Interviewer: The target is ribonuclease VapC from Burkholderiaceae: MIVLDTRALLYWVGGGDELSQAARAAIDRALEGGGVAISTASALEVAQYVESGHLALSMDTRSWLSTLVSIEGVRMVPVDTAIAVRAASMSSALSSYQRMVAATARTLDSALVTPDPKVGQLAHVETIW

The starting design is an 80-residue minibinder: SRRRIRRLRRELRIARKLLKLISELYPMNWEDGDEENIGLTPAEKRAKGEEEARQARARAAAKIRALEEELAREERLYGQ

Predicted complex (target, then binder):
């Protein structure tokens, strides 16, 4: 299993060339095997981007997210109490969102697909880019 | 082979869902500090996002067509 952060998620579903070759290979392998996890923190960030006008969707955000998690091999992972507490102890150089996604990856003992080099510097979180 | 056909069918189902997701995304500037967008007017940012979205949809559709062609070839050789 791997976890995507929001940027990796949007690059993947956006179909552009921003997704690295290593990230694309990891996603393809996970879709065939252990699965791709998307945090509810990413669902919140997407919804906030839509509310602020940084992302435009032609359908309602819930329906778009439902289509995403309907992809075979994709699942949504809630930010539960354990993940939230773990996120609070992570580097203050990261946003609360980044901490929640990194804490999710640690809790699932899974690699995190992220383009953010600050996240790649975390101890005990394997990152792919 | 039958295993290759099952894999191609699964890949096609996934690719179709991705095209649906990308087709619902419209001109975007979702990253603060995107250096490519520095100095652009709102109209220029929208036009750039529209072109990027159009290209991404075209690539996704081409991927689907390539998978459909490969699947048809495999089905002719090995059945369903």
């Amino acid at each position: 299993m791997i976890v995507l952060d929001t940027r990796a998620l949007l690059y993947w579903v956006g179909g552009g060339d921003e997704l690295s070759q290593a990230a694309r290979a990891a996603i393809d392998r996970a879709l065939e095997g252990g699965g791709v996890a998307i945090s509810t923190a990413s669902a919140l960030e997407v919804a906030q981007y839509v509310e602020s006008g940084h992302l435009a969707l032609s359908m309602d955000t819930r329906s778009w997210l439902s289509t995403l998690v309907s992809i075979e091999g994709v699942r949504m992972v809630p930010v539960d109490t354990a993940i939230a507490v773990r996120a609070a102890s992570m580097s203050s150089a990261l946003s609360s969102y980044q901490r929640m996604v990194a804490a999710t990856a640690r809790t699932l003992d899974s690699a995190l697909v992220t383009p953010d080099p600050k996240v790649g510097q975390l101890a005990h979180v394997e990152t792919i880019w | 082979s039958r295993r290759r056909i099952r894999r191609l069918r699964r890949e096609l189902r996934i690719a179709r869902k991705l095209l649906k997701l990308i087709s619902e995304l419209y001109p975007m500037n979702w990253e603060d500090g995107d250096e490519e967008n520095i100095g652009l007017t709102p109209a220029e940012k929208r036009a750039k996002g529209e072109e990027e979205a159009r290209q991404a949809r075209a690539r996704a559709a081409a991927k689907i067509r390539a998978l459909e062609e490969e699947l048809a070839r495999e089905e002719r050789l090995y059945g369903q």

Where do they meet?

Designer: The binder's first helix lies across a hydrophobic patch formed by target W12, V13, W64, L68 and I71. The following loop runs alongside target residues H54 to S58. All structures and binding changes here are computed, not measured.

Interviewer: Following E24W, how does the binder compare with the start?

Designer: It is predicted to bind better, and becomes the parent sequence. The glutamate hydrogen-bonds to target S58, whereas tryptophan rests against target A56 and pairs with its backbone, replacing binder Y26 in that pairing. Binder K20 and S23 now bond to S58, so the benefit may come from a shift in the loop's alignment.

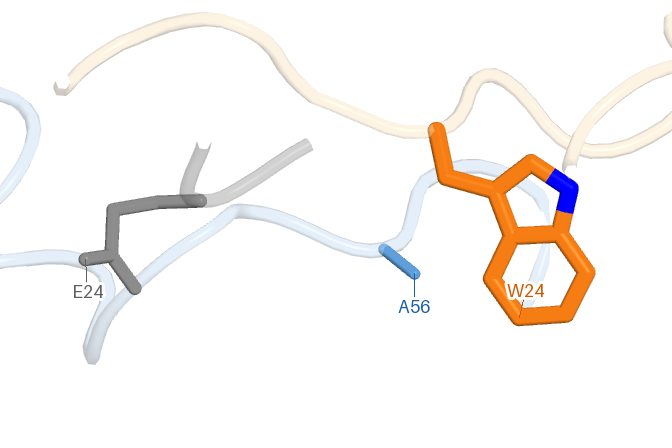
E24W beside target A56, with the old binder overlaid on the new pose, the old side chain gray, the new orange and the target blue. Here and below, any dashes link polar atoms that lie close in one sampled model; the text counts only contacts that most of the models share.

Interviewer: Is the L25R mutant likely to gain or lose affinity?

Designer: Neither is expected, so the parent sequence stays. Arginine keeps leucine's contact with target L55 and adds a salt bridge to target E18, which may only repay the cost of pulling charges out of water.

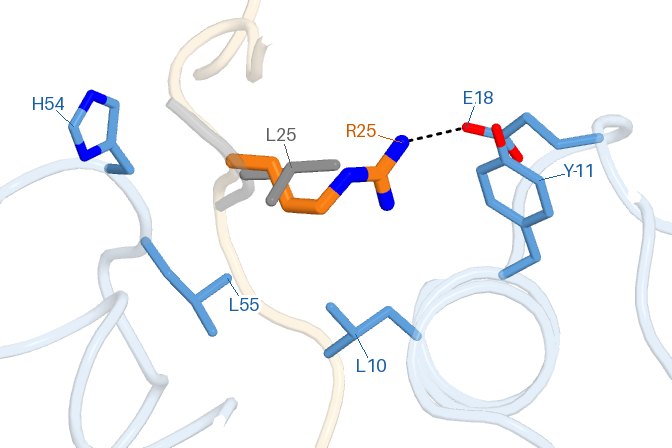
L25R near target E18 and L55.

Interviewer: Which direction does binding move with L18P?

Designer: Sharply downward, in the prediction. Leucine sits against target W12 and I71, while the mutant cannot be placed reliably. Proline lacks a backbone amide hydrogen and probably disrupts the helix.

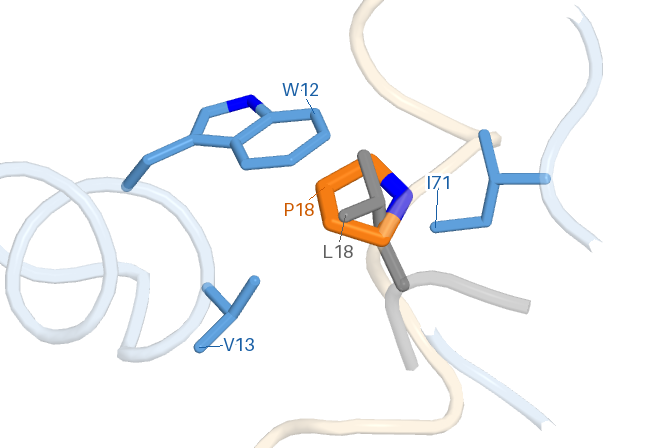
L18P with target W12, V13 and I71.

Interviewer: Before I order R13N with I22Y, does the pair hurt binding?

Designer: Yes, predicted binding suffers. Asparagine loses the salt bridge to target E72, though binder R10 forms one. Tyrosine engages target S58, which isoleucine only grazes, while binder S23 loses its hydrogen bonds to target S58 and W64. Neither edit can be blamed alone.

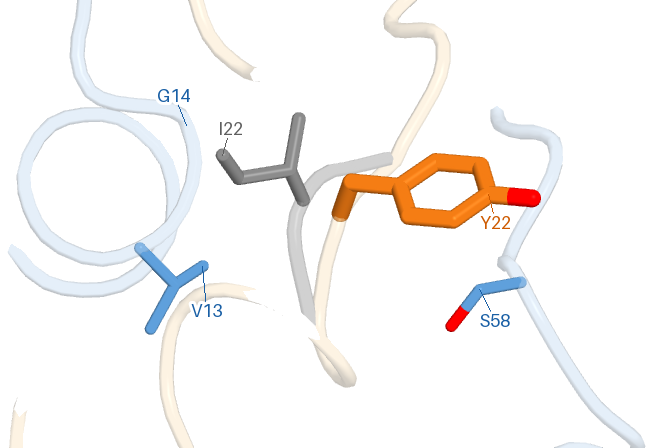
I22Y near target V13, G14 and S58.

Interviewer: How does L25Y compare with the parent sequence?

Designer: Modelled binding is comparable. Both side chains lean on target L55, and the ring appears to add nothing.

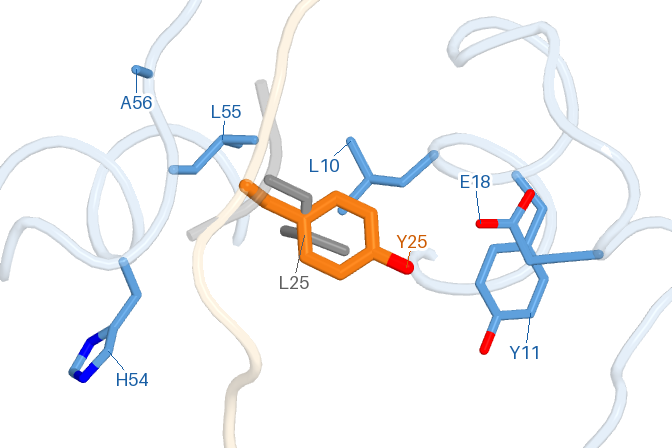
L25Y among target L10, Y11 and L55.

Interviewer: Would K20A with L25M gain or lose affinity?

Designer: Predicted affinity holds. Position 20 bonds to target S58 through its backbone, which alanine preserves. Methionine reaches target L10 as well as L55, without evident benefit.

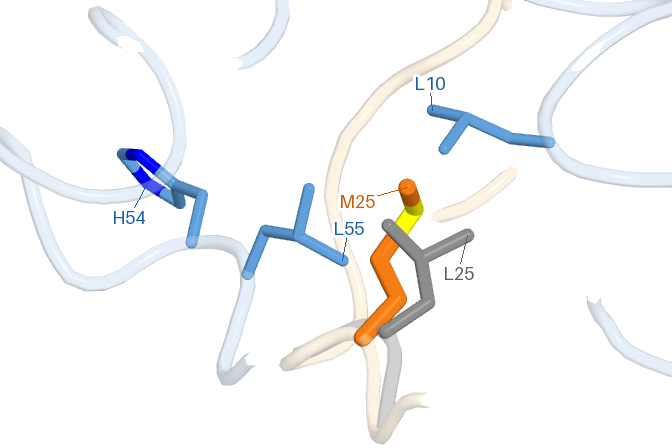
L25M with target L10, H54 and L55.

Interviewer: Where does P27A take binding?

Designer: Nowhere; the prediction stays flat. Proline and alanine both just brush target H54.

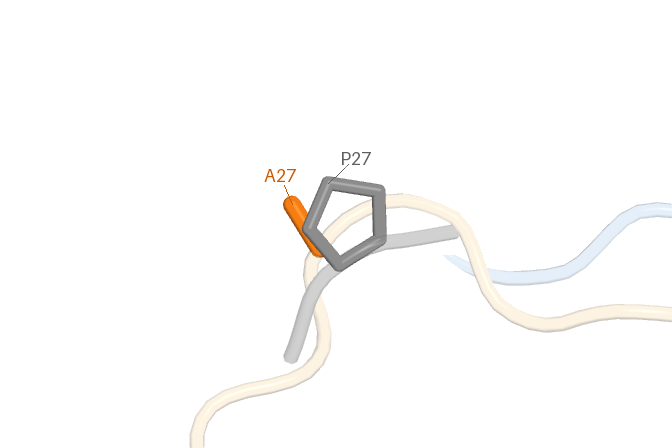
P27A, with no target residue close enough to draw.

Interviewer: Does combining L25R and N29P hurt?

Designer: No, it is predicted to help, and both edits enter the parent sequence. Arginine again bridges to target E18. Proline settles against target Y49 and H54, where asparagine has no lasting contact, and may also stiffen the loop. Since L25R alone is neutral, N29P probably matters, either by itself or together with the arginine.

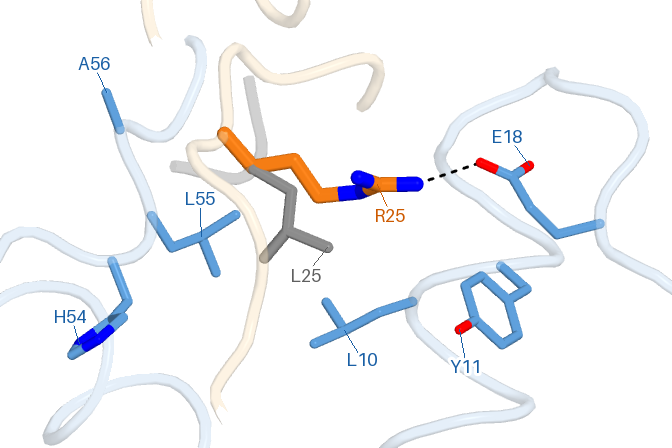
L25R among target Y11, E18 and L55.

Interviewer: Following P27V, how does the binder compare?

Designer: It binds better in the model, so valine is carried forward. Like proline, it hardly meets target H54, so its own contacts don't explain the gain. Elsewhere, binder L18, W24 and Y26 gain contacts with target V13, L57 and A56, respectively. Valine favors an extended backbone and may help its neighbors settle.

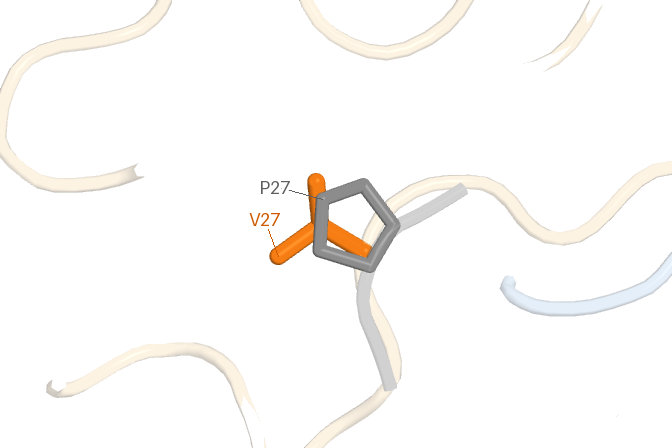
P27V, with no target residue within drawing range.

Interviewer: Should Y26N gain or lose affinity?

Designer: Affinity is expected to hold, and tyrosine stays. Asparagine retains the backbone pairing and packing with target H54, while giving up the contact with target A56.

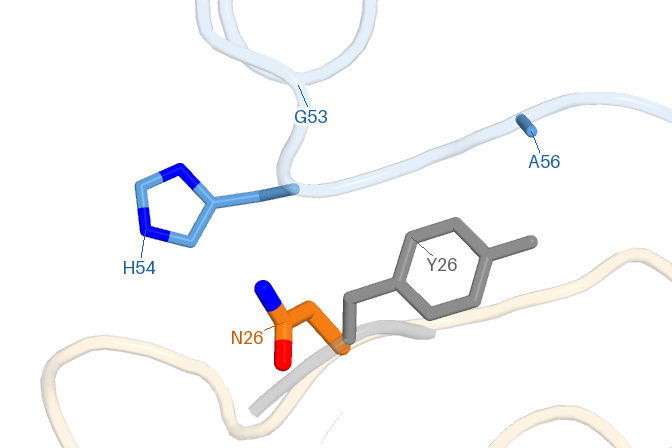
Y26N beside target G53, H54 and A56.

Interviewer: Which way does binding go with I22L and W30D?

Designer: Far downward, by prediction. Tryptophan nestles among target R7, Y11 and Y49 and hydrogen-bonds to Y11. Aspartate keeps only target R7, adding a salt bridge, while the new leucine meets target G14. Losing the large ring is a plausible cause, but the edits aren't separated.

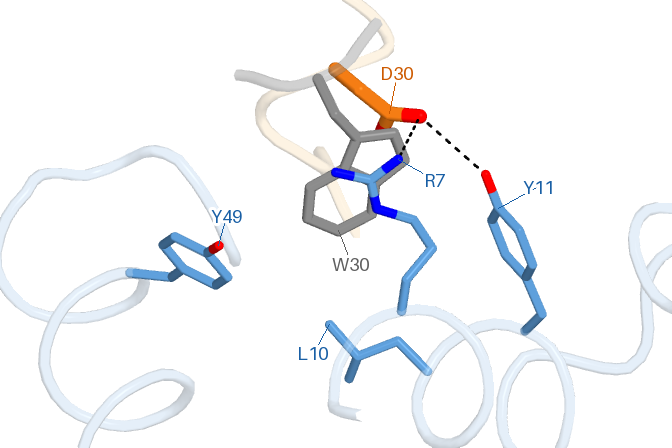
W30D with target R7, Y11 and Y49.

Interviewer: Before K20H with L21F goes on the order sheet, does it hurt?

Designer: Yes, computed binding suffers badly. Histidine preserves the backbone bond to target S58. Phenylalanine keeps leucine's neighbors, target V13, W64, T67 and L68, but loses the backbone bond to W64. It also reaches target I71, which binder L18 relinquishes, suggesting crowding.

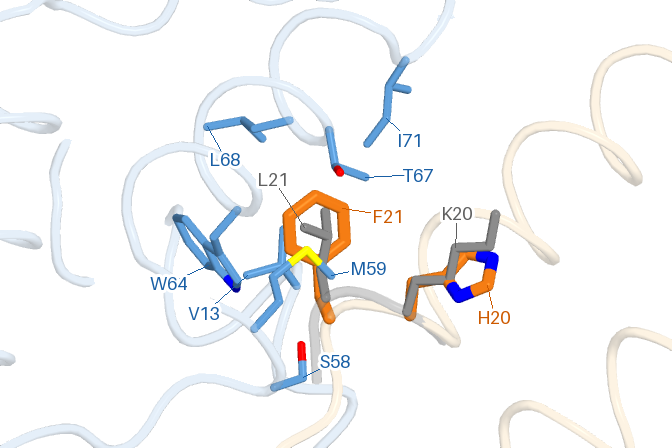
L21F and K20H near target S58, W64 and I71.

Interviewer: How does the binder's R7K mutant compare?

Designer: It is predicted to bind comparably. Lysine forms a salt bridge with target E32, which arginine scarcely reaches, but such a peripheral pairing may be worth little.

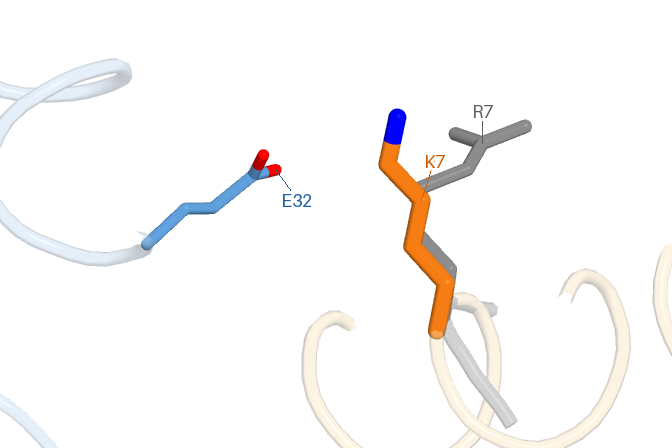
Binder R7K beside target E32.

Interviewer: Is L18Y with W30G likely to gain or lose affinity?

Designer: A large loss is predicted. Tyrosine hydrogen-bonds to the backbone of target W12 and G15 but lacks leucine's contact with target I71. Glycine abandons all of tryptophan's contacts. Either edit could contribute, though both mutants lacking binder W30 fare much worse.

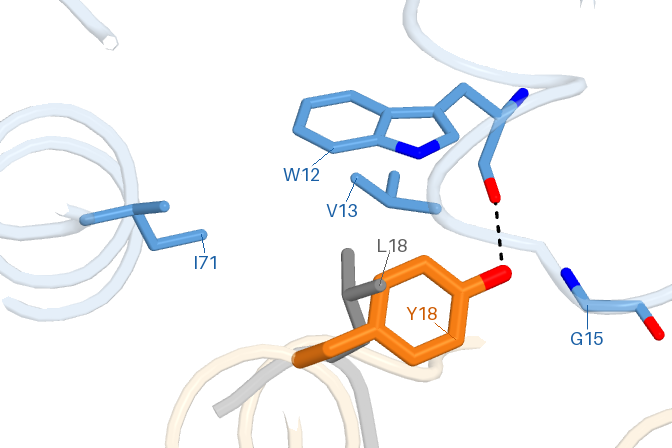
L18Y with target W12, V13, G15 and I71.

Interviewer: Which direction does binding move with R13N and K20W?

Designer: It stays level in the model. Tryptophan keeps the backbone bond to target S58, and binder R10 again takes over the salt bridge to target E72. That suggests R13 is dispensable, and casts suspicion on I22Y in the earlier pair, although the parent sequence differs.

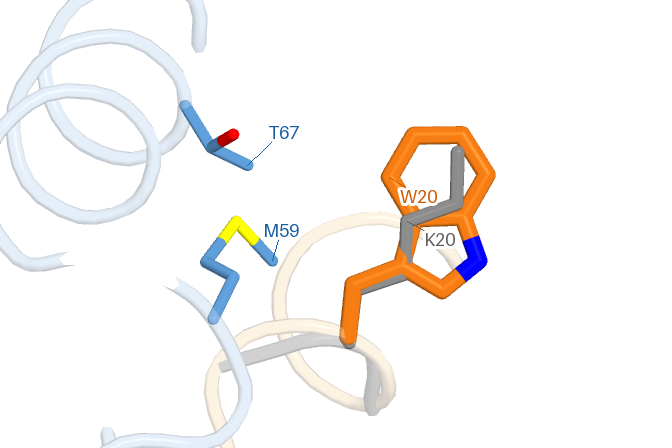
K20W near target M59 and T67.

Interviewer: Would Y26R hurt binding?

Designer: Yes, predicted binding weakens. Arginine keeps the backbone pairing with target H54 but loses tyrosine's packing against target H54 and A56. The tolerated asparagine retains the H54 packing, so that contact may matter more than having a ring.

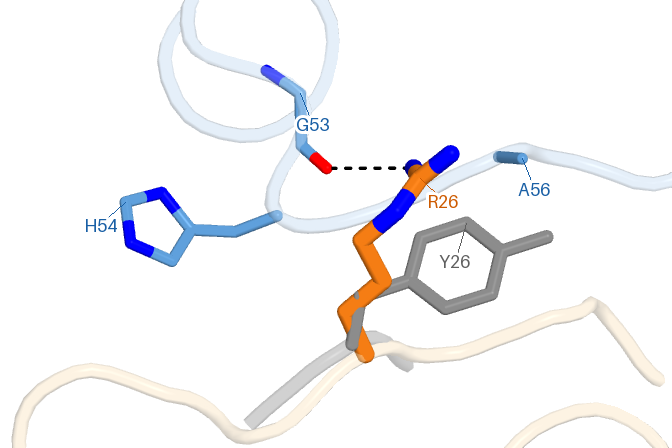
Y26R beside target G53, H54 and A56.

Interviewer: How does L21F alone compare with the parent sequence?

Designer: It is predicted to bind far worse. Again the backbone bond to target W64 disappears, and the ring takes binder L18's contact with target I71. This edit suffices for a large loss without K20H, probably because the pocket cannot comfortably fit the ring.

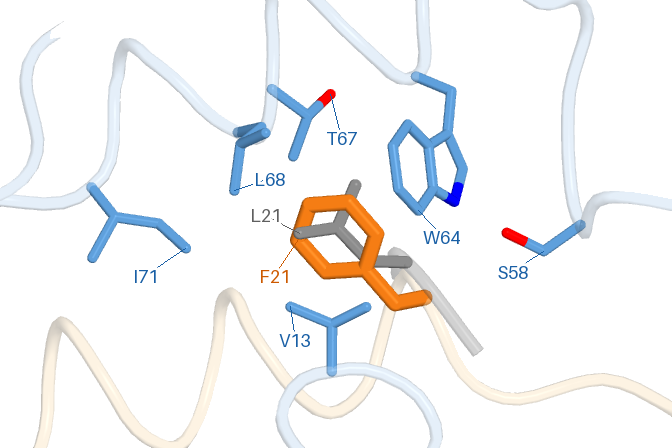
L21F among target V13, W64, L68 and I71.

Interviewer: Would E11Y with R59L gain or lose affinity?

Designer: Neither, according to the prediction. Tyrosine replaces a like-charge approach to target E32 with a hydrogen bond and packing, while leucine, in the second helix, loses arginine's bond to the target G15 backbone. The effects may be small or may cancel.

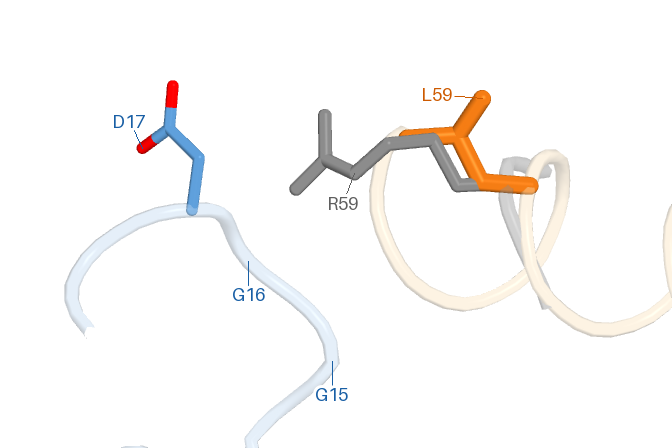
R59L near target G15, G16 and D17.

Interviewer: Where does binding go with I22S and W24M?

Designer: Downward, in the model. Methionine keeps the backbone pairing with target A56 but loses tryptophan's packing against target A56 and L57. Serine gains backbone bonds to target S58, while binder S23 loses its bond to target W64, as in the I22Y pair. Either edit could be responsible.

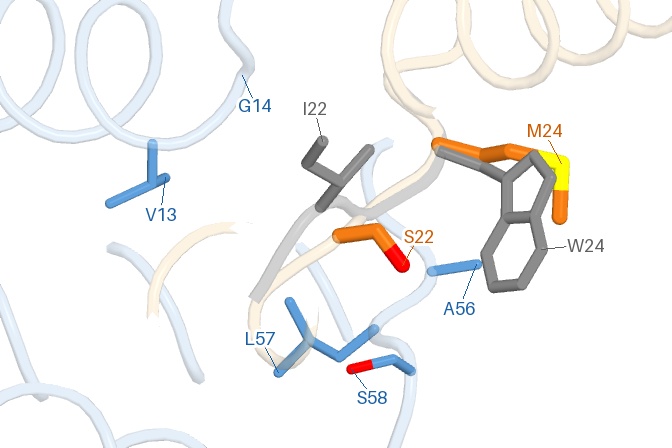
W24M and I22S with target A56, L57 and S58.

Interviewer: Which design comes out best overall?

Designer: The one carrying E24W, L25R, P27V and N29P. It has a confidently modelled interface and is predicted to bind far better than the start: SRRRIRRLRRELRIARKLLKLISWRYVMPWEDGDEENIGLTPAEKRAKGEEEARQARARAAAKIRALEEELAREERLYGQ

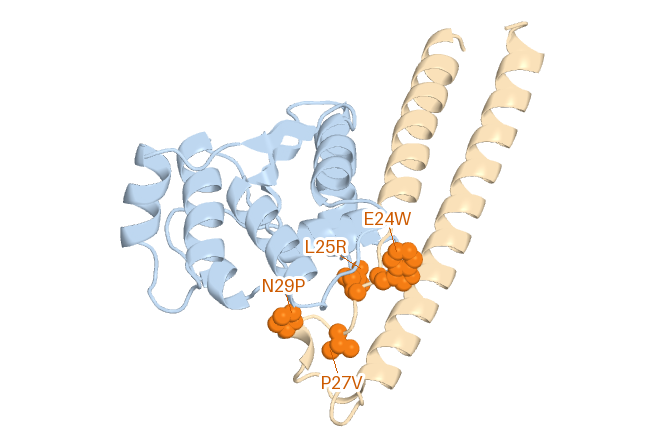
The final complex, with the target pale blue, the binder pale orange and side chains that differ from the start as orange spheres.

Interviewer: What does this target want from a binder?

Designer: The predictions favor an intact helix with leucines at 18 and 21 against the hydrophobic patch, followed by a loop that pairs its backbone with target H54 and A56. In that loop they favor tryptophan at 24, a residue at 26 that lies against target H54, valine at 27, and proline at 29 alongside arginine at 25. Tryptophan at 30 and isoleucine at 22 look worth keeping, though that evidence comes only from paired edits.

They disfavor proline at 18, phenylalanine at 21, arginine at 26 and, probably, small side chains at 30. Binder positions 20 and 25 tolerate variety, and an added salt bridge alone brings no clear predicted gain.